# Fitting a nanobody to a greasy, acidic surface

A site that mixes hydrophobic and acidic side chains poses a chemical problem. Burying hydrocarbon is favourable, but stripping water from a carboxylate or backbone carbonyl is costly unless a polar partner replaces it. The site here belongs to a Chloroflexota protein annotated as NAD(P)H-quinone oxidoreductase subunit I, chloroplastic. All structures and binding effects below are computed predictions, not experimental measurements.

Target sequence: MAYLITEACTGCTACARICPTTAISGERKGLHVIDADICIECGACGRICPFNAVLNEEHRPAPMLKRTMWLKPAIHSGRCVSCGACIQACPVDVLEFDESAGHPAHLVPYLKDEKNCIGCSFCQLTCPVDAISMGVLEAV

Starting nanobody: QVQLQESGGGLVQAGGSLRLSCAASGSTRVYYPRTWYRQAPGKQREWVATMKIGRPPKYASSVEGRFTLSRDNAKNTVYLQMNSLKPEDTAVYYCNLFTRRRHYWGQGTQVTVSS

Here is the predicted structure of the unmutated complex.
């Protein structure tokens, strides 16, 4: 099921601005609505909602998290097979091959844009060799 | 369950054009990344192009400038416009859709480019 916005929504627009597929519509100060056909279940709308108005794909609460607690990928170079599946799965395109590492036959993806990662874990989930772990990069 | 159906393959002369279609049915989650792969006989499957909503499409270097992705949301269909076709483009073309933890594949459509 898609994510769902409840009556706790205040219309602050934060969820609409972060949605990677633009699945969320609504006016300022109005109830926002998720298009179930467009939602990819990335969870960003729940994590950013300061009013905890979002239910996940199981229609359970998807509570807000501070941005510093949003998970980021770490790619383990020894396990990576350079398939690029994680790059293709990323809905915000924040992964790319690291061509600067001097190993042109073994390119390993890296997080090129940490700020814009939305913590969805799709890169970990698509990896066929489990080369990606999700974690908080810096504790603050 | 999501089902993918590729169509639009065929035989074409070098320099010609084809448009492949990838129509999704079943589950209504139409905007997960849609990816084209191809596989020539005796070769490994290779990535061709990926479409994501809200992002520029991406292409393999071997097809960039010749192949173009587009989408018809009402039909839940992604198209691959293939121009300036070369014999090296001869392959079975597969559509892939990734949903969190699951890949969906079509049965493939044959593209043959004669010299």
């Amino acid at each position: 099921m898609a994510y769902l916005i409840t009556e706790a929504c205040t219309g602050c627009t934060a969820c609409a601005r972060i949605c990677p597929t633009t699945a969320i519509s609504g006016e300022r100060k109005g109830l926002h609505v998720i298009d179930a056909d467009i939602c990819i279940e990335c969870g960003a709308c729940g994590r950013i909602c300061p009013f905890n108005a979002v239910l996940n794909e199981e229609h359970r609460p998807a509570p807000m998290l501070k941005r510093t607690m949003w998970l980021k990928p770490a790619i383990h170079s020894g396990r990576c097979v350079s398939c690029g599946a994680c790059i293709q799965a990323c809905p915000v395109d924040v992964l790319e091959f690291d061509e600067s590492a001097g190993h042109p036959a073994h390119l390993v993806p890296y997080l090129k844009d940490e700020k814009n990662c939305i913590g969805c874990s799709f890169c970990q989930l698509t990896c066929p060799v489990d080369a990606i772990s999700m974690g908080v990069l810096e504790a603050v | 369950q999501v089902q993918l159906q590729e169509s639009g393959g065929g035989l074409v002369q070098a320099g010609g054009s084809l448009r492949l279609s990838c129509a999704a049915s079943g589950s209504t989650r139409v905007y997960y990344p849609r990816t084209w792969y191809r596989q020539a006989p005796g070769k490994q499957r290779e990535w061709v192009a990926t479409m994501k909503i809200g992002r520029p499409p991406k292409y393999a270097s071997s097809v960039e400038g010749r192949f173009t992705l587009s989408r018809d949301n009402a039909k839940n269909t992604v198209y691959l416009q293939m121009n300036s076709l070369k014999p090296e483009d001869t392959a079975v073309y597969y559509c892939n859709l990734f949903t969190r933890r699951r890949h969906y594949w079509g049965q493939g459509t044959q593209v043959t480019v004669s010299s």

Numbering runs sequentially along each chain, without an antibody scheme. Edits are always in the binder, and each mutant is built from and compared with the best design so far. Initially that is the starting nanobody, which has no reliably predicted placement on the target.

## The binding loops

If the binder carried Arg29Lys + Arg55Glu + Arg100Tyr, would it bind more strongly?

Result: No, binding is predicted to weaken. Each of CDR1, CDR2 and CDR3 loses an arginine, but neither design docks convincingly, so contacts cannot explain the decline.

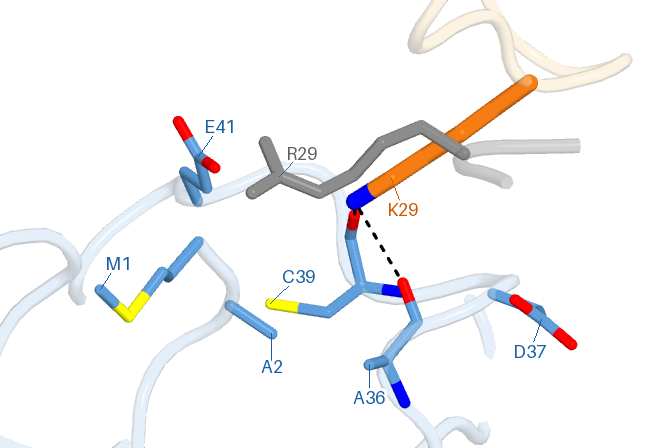
Arg29Lys near target Met1, Asp37 and Glu41, with the old side chain gray, the new one orange and target residues blue. In every panel, a dashed line is a polar contact in that particular model; some don't hold up in repeat predictions, and the text doesn't count them.

Could Arg29Lys + Gly54Leu + Arg100Gln weaken the interaction?

Result: Yes, the prediction is that it does. CDR2 loses a flexible glycine and CDR3 a charge, but the placement stays uncertain and no single edit can be blamed.

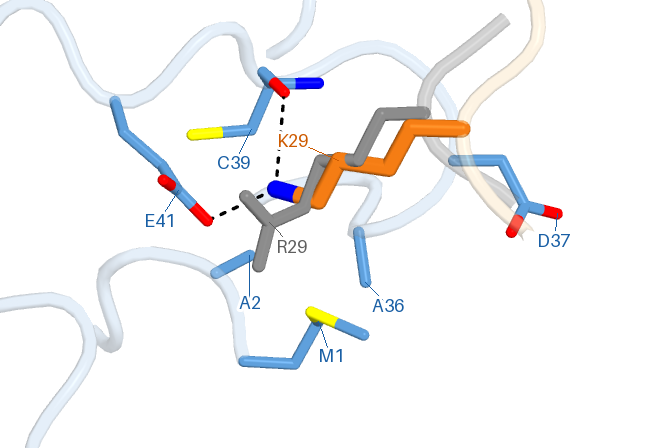
Arg29Lys with target Met1, Ala36, Cys39 and Glu41.

What is the verdict on Phe98Tyr?

Result: Unfavourable, with weaker predicted binding. A hydroxyl added to this CDR3 ring may be costly to bury, though without a dependable pose that is conjecture.

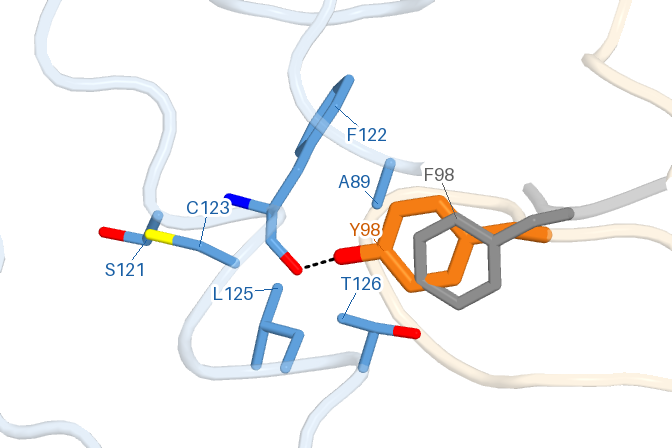
Phe98Tyr with target Ala89, Phe122, Leu125 and Thr126.

Would binding get stronger with Pro33Met?

Result: Yes, it is predicted to strengthen. The nanobody now takes a defined position, with Met33 of CDR1 against target Gln88 and Ala89. Methionine's longer, flexible side chain plausibly reaches this helical patch, and removing proline may also free the loop. The edit is carried forward.

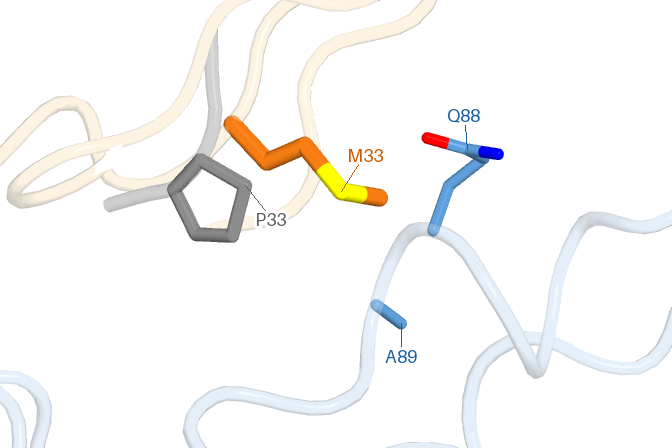
Pro33Met beside target Gln88 and Ala89.

## CDR3 and the helix around target Phe122

Could Phe98Leu + Arg100Pro + His103Asn weaken the interaction?

Result: Unlikely; it is predicted to become far stronger. Leu98 keeps the ring's contacts with target Phe122 and Leu125 and exchanges Ala89 for Thr126. Pro100 gives up a salt bridge to target Glu41 but rests against both Glu41 and Phe122. Binder position 103 shifts from target Thr126 to Leu125.

Elsewhere, binder Arg29 reaches the target's N-terminus, while binder Val30, Tyr32 and Thr50 lose some contact. Compact side chains may fit this helix better, although the edits share the credit. All three are kept.

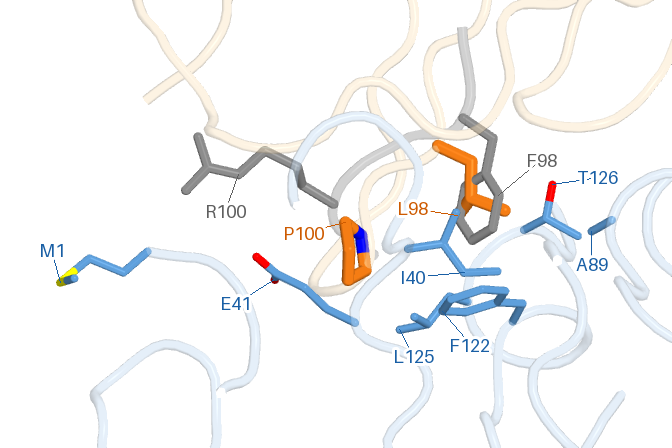
Phe98Leu + Arg100Pro with target Glu41, Phe122, Leu125 and Thr126.

What is the verdict on Asn96Val?

Result: Unfavourable, with far weaker predicted binding. Asn96 only grazes target Thr126, and valine makes no lasting contact. Binder Tyr37 gains hydrogen bonding to Thr126, while binder Arg29 and Val30 lose contacts. Asparagine may therefore help shape CDR3, influencing how the whole nanobody sits.

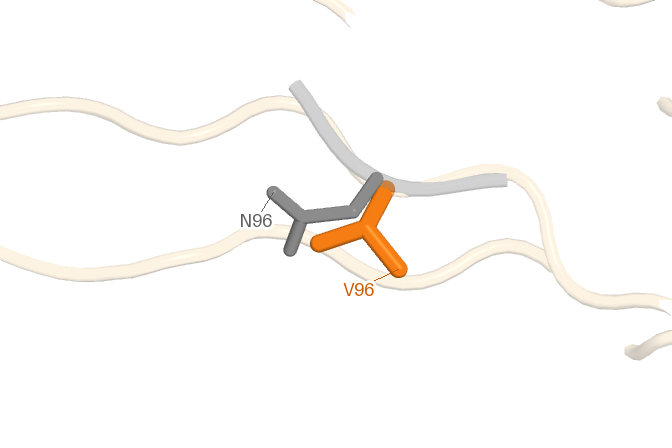
Asn96Val, with the old binder laid onto the new pose and no target residue close enough to draw.

If the binder carried Pro100Arg, would binding get stronger?

Result: No, it is expected to weaken instead. Arginine still lies against target Glu41 and Phe122, and binder Tyr32, Thr50 and Ile53 even gain contacts. Contacts thus do not explain the loss, which may reflect the missing backbone restraint of proline.

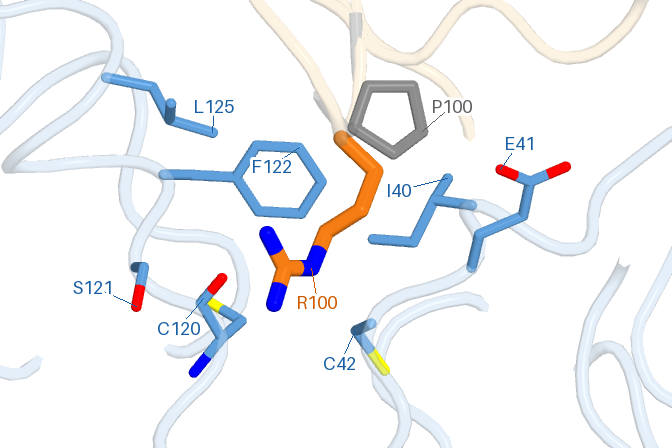
Pro100Arg with target Ile40, Glu41 and Phe122.

Could Val30Asp + Leu98Val + Thr99Asn weaken the interaction?

Result: Yes, the predicted loss is large. Val30 in CDR1 touches target Ile40 and Glu41, whereas aspartate disengages, perhaps repelled by the glutamate. The shorter Val98 loses target Phe122 and Leu125 and only brushes Thr126. Position 99 stays marginal. Either loss of hydrophobic contact could be responsible.

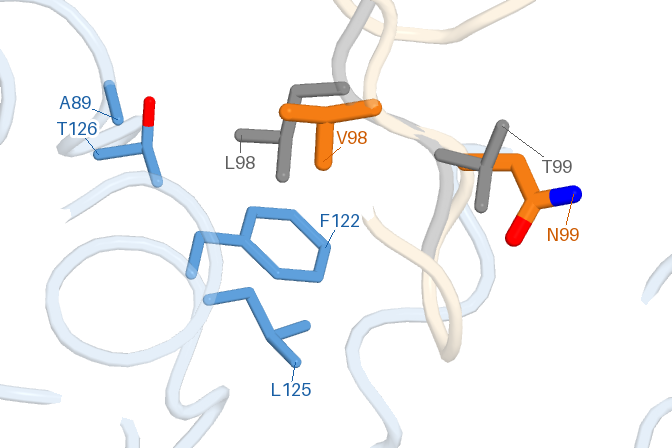
Leu98Val + Thr99Asn with target Phe122, Leu125 and Thr126.

How does Pro100Gly fare?

Result: Unfavourably, with far weaker modelled binding. Proline's packing against target Glu41 and Phe122 gives way to glancing contact with Ile40, Phe122 and Leu125. Glycine offers neither rigidity nor bulk, which may be why it costs more than arginine, which still supplies bulk.

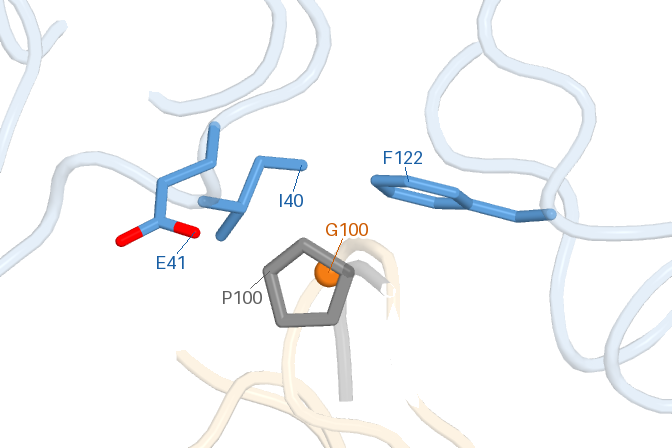
Pro100Gly with target Ile40, Glu41 and Phe122.

## Across the loops, from target Met1 to Pro91 and Leu125

Would the binder hold more tightly with Arg29Ser?

Result: No, predicted binding stays about the same. Arg29 touches target Met1 and Ala2, hydrogen-bonds to the backbones of Met1 and Ala36, and forms a salt bridge with Glu41. Serine simply hydrogen-bonds to Glu41. The N-terminal contacts therefore seem dispensable, perhaps because chain ends are mobile. The edit is not kept.

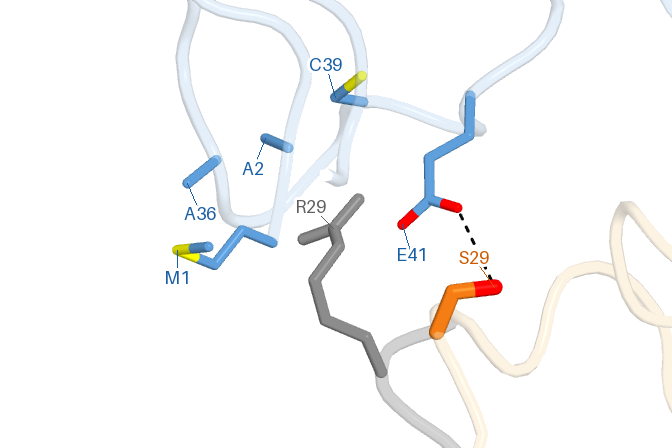
Arg29Ser with target Met1, Ala2, Ala36 and Glu41.

Could Tyr32Ile + Arg55Leu + Arg102Trp weaken the interaction?

Result: Yes, weaker binding is predicted. Tyr32 in CDR1 lies against target Ile40, Ala89 and Phe122 and hydrogen-bonds to the Ala89 backbone, while isoleucine retains only Phe122. Leu55 loses arginine's hydrogen bond to the target Pro91 backbone and its salt bridge to Asp93. Trp102, like arginine, merely skims target Leu125. Lost polar pairing is a plausible cause, but the edits are not separated.

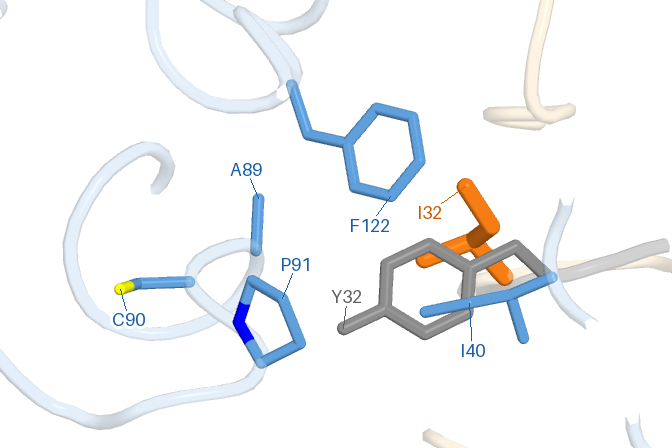
Tyr32Ile with target Ile40, Ala89, Pro91 and Phe122.

What is the verdict on Arg102Ser?

Result: Neutral, with predicted binding essentially unchanged. Both side chains only brush target Leu125, suggesting that this CDR3 position contributes little directly. The best design so far retains arginine.

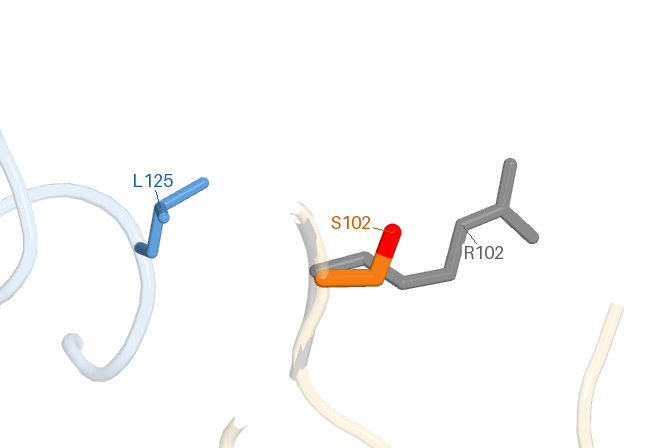
Arg102Ser near target Leu125.

If the binder carried Asn96Thr + Pro100Ile + Asn103Phe, would binding get stronger?

Result: No, this mutant is predicted to bind far more weakly. Thr96 loses a faint contact with target Thr126, Ile100 keeps target Glu41 and Phe122 and adds Cys120, and Phe103 moves from target Leu125 to Thr126. Binder Arg29, Val30 and Met33 lose contacts. Added hydrophobic bulk may not compensate for an altered CDR3 shape, consistent with the single edits at positions 96 and 100.

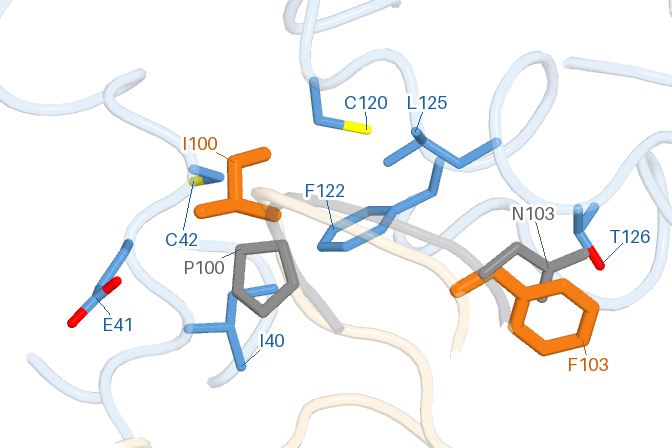
Pro100Ile + Asn103Phe with target Glu41, Cys120, Phe122, Leu125 and Thr126.

Could Arg55Lys weaken the interaction?

Result: Unlikely; it is expected to stay similar. Lysine loses the hydrogen bond to the target Pro91 backbone but preserves the salt bridge to Asp93, so charge is probably the useful feature of this CDR2 position. Arginine stays.

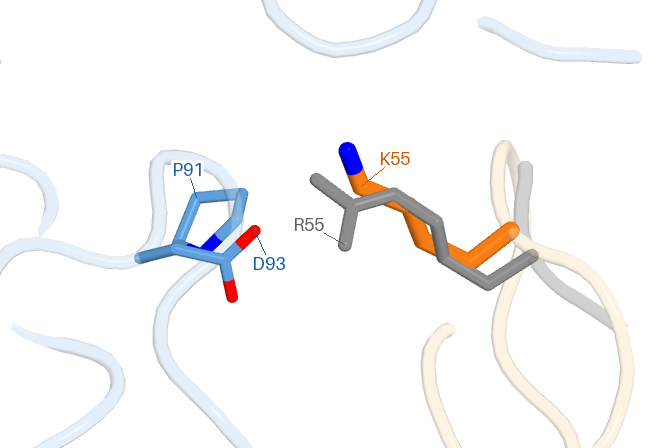
Arg55Lys with target Pro91 and Asp93.

What is the verdict on Tyr32Asn?

Result: Unfavourable, with far weaker computed binding. Asparagine loses the ring's contacts with target Ile40, Ala89 and Phe122, along with its backbone hydrogen bond. Binder Val30 and Ile53 also lose contacts. Tyrosine probably suits this spot because it spans separate target segments and adds a polar anchor, which neither asparagine nor isoleucine manages.

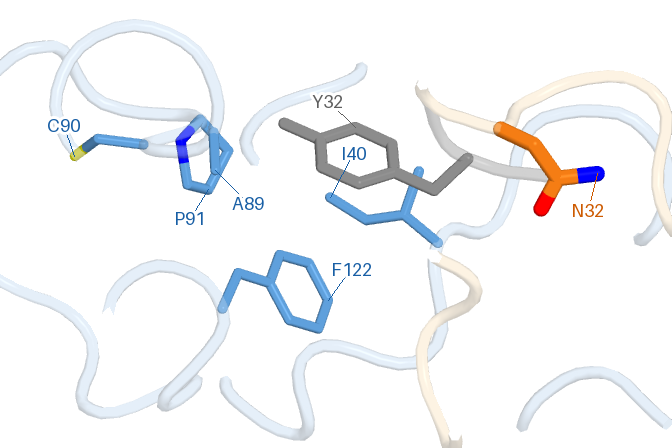
Tyr32Asn with target Ile40, Ala89 and Phe122.

Would binding get stronger with Thr28Val + Pro57Ile + Arg102Glu?

Result: Yes, it is predicted to strengthen. Positions 28 in CDR1 and 57 in CDR2 have no persistent target contact before or after, and Glu102 loses arginine's slight touch on target Leu125. Direct contacts do not explain the gain, which might come from loop conformation or charge balance. All three edits are kept.

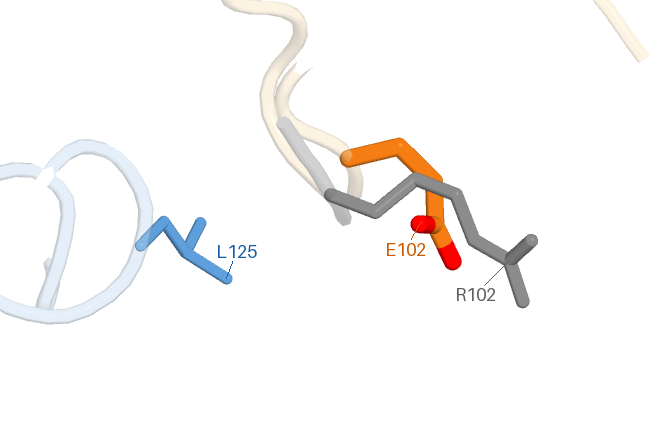
Arg102Glu near target Leu125.

## The whole interface

The best design overall carries Thr28Val + Pro33Met + Pro57Ile + Phe98Leu + Arg100Pro + Arg102Glu + His103Asn. It has a confidently modelled interface and is predicted to bind far better than the start.

Final sequence: QVQLQESGGGLVQAGGSLRLSCAASGSVRVYYMRTWYRQAPGKQREWVATMKIGRPIKYASSVEGRFTLSRDNAKNTVYLQMNSLKPEDTAVYYCNLLTPRENYWGQGTQVTVSS

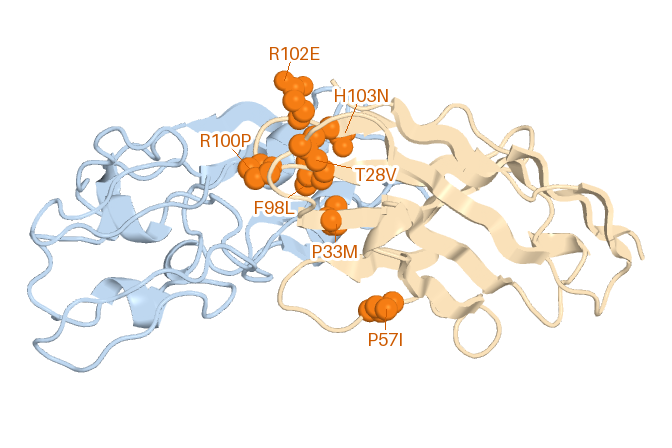
The final complex, with the target pale blue, the binder pale orange and side chains that differ from the start as orange spheres.

The predictions favour a closely fitted hydrophobic centre. On the binder, that means tyrosine at 32 spanning target Ile40 and Phe122, methionine at 33 against target Gln88 and Ala89, leucine at 98 reaching target Leu125 and Thr126, and proline at 100 against target Glu41 and Phe122. Asparagine is favoured at 96, apparently for indirect reasons.

Around this centre, the model pairs positive side chains with target acids: binder Arg55, for which lysine serves about equally, meets Asp93, and binder Arg101 meets Glu41 and Glu57. Binder Lys52 and Asn103 hydrogen-bond to target backbone, and binder Val30, Tyr37, Trp47 and Ile53 add packing. Of these surrounding positions, only 55 is tested alone.

Binder positions 29 and 102 tolerate serine. The predictions argue against shrinking Tyr32 or replacing Pro100 or Asn96 and, less certainly because the edits come in groups, against an acid at 30, a shorter side chain at 98 or losing the positive charge at 55.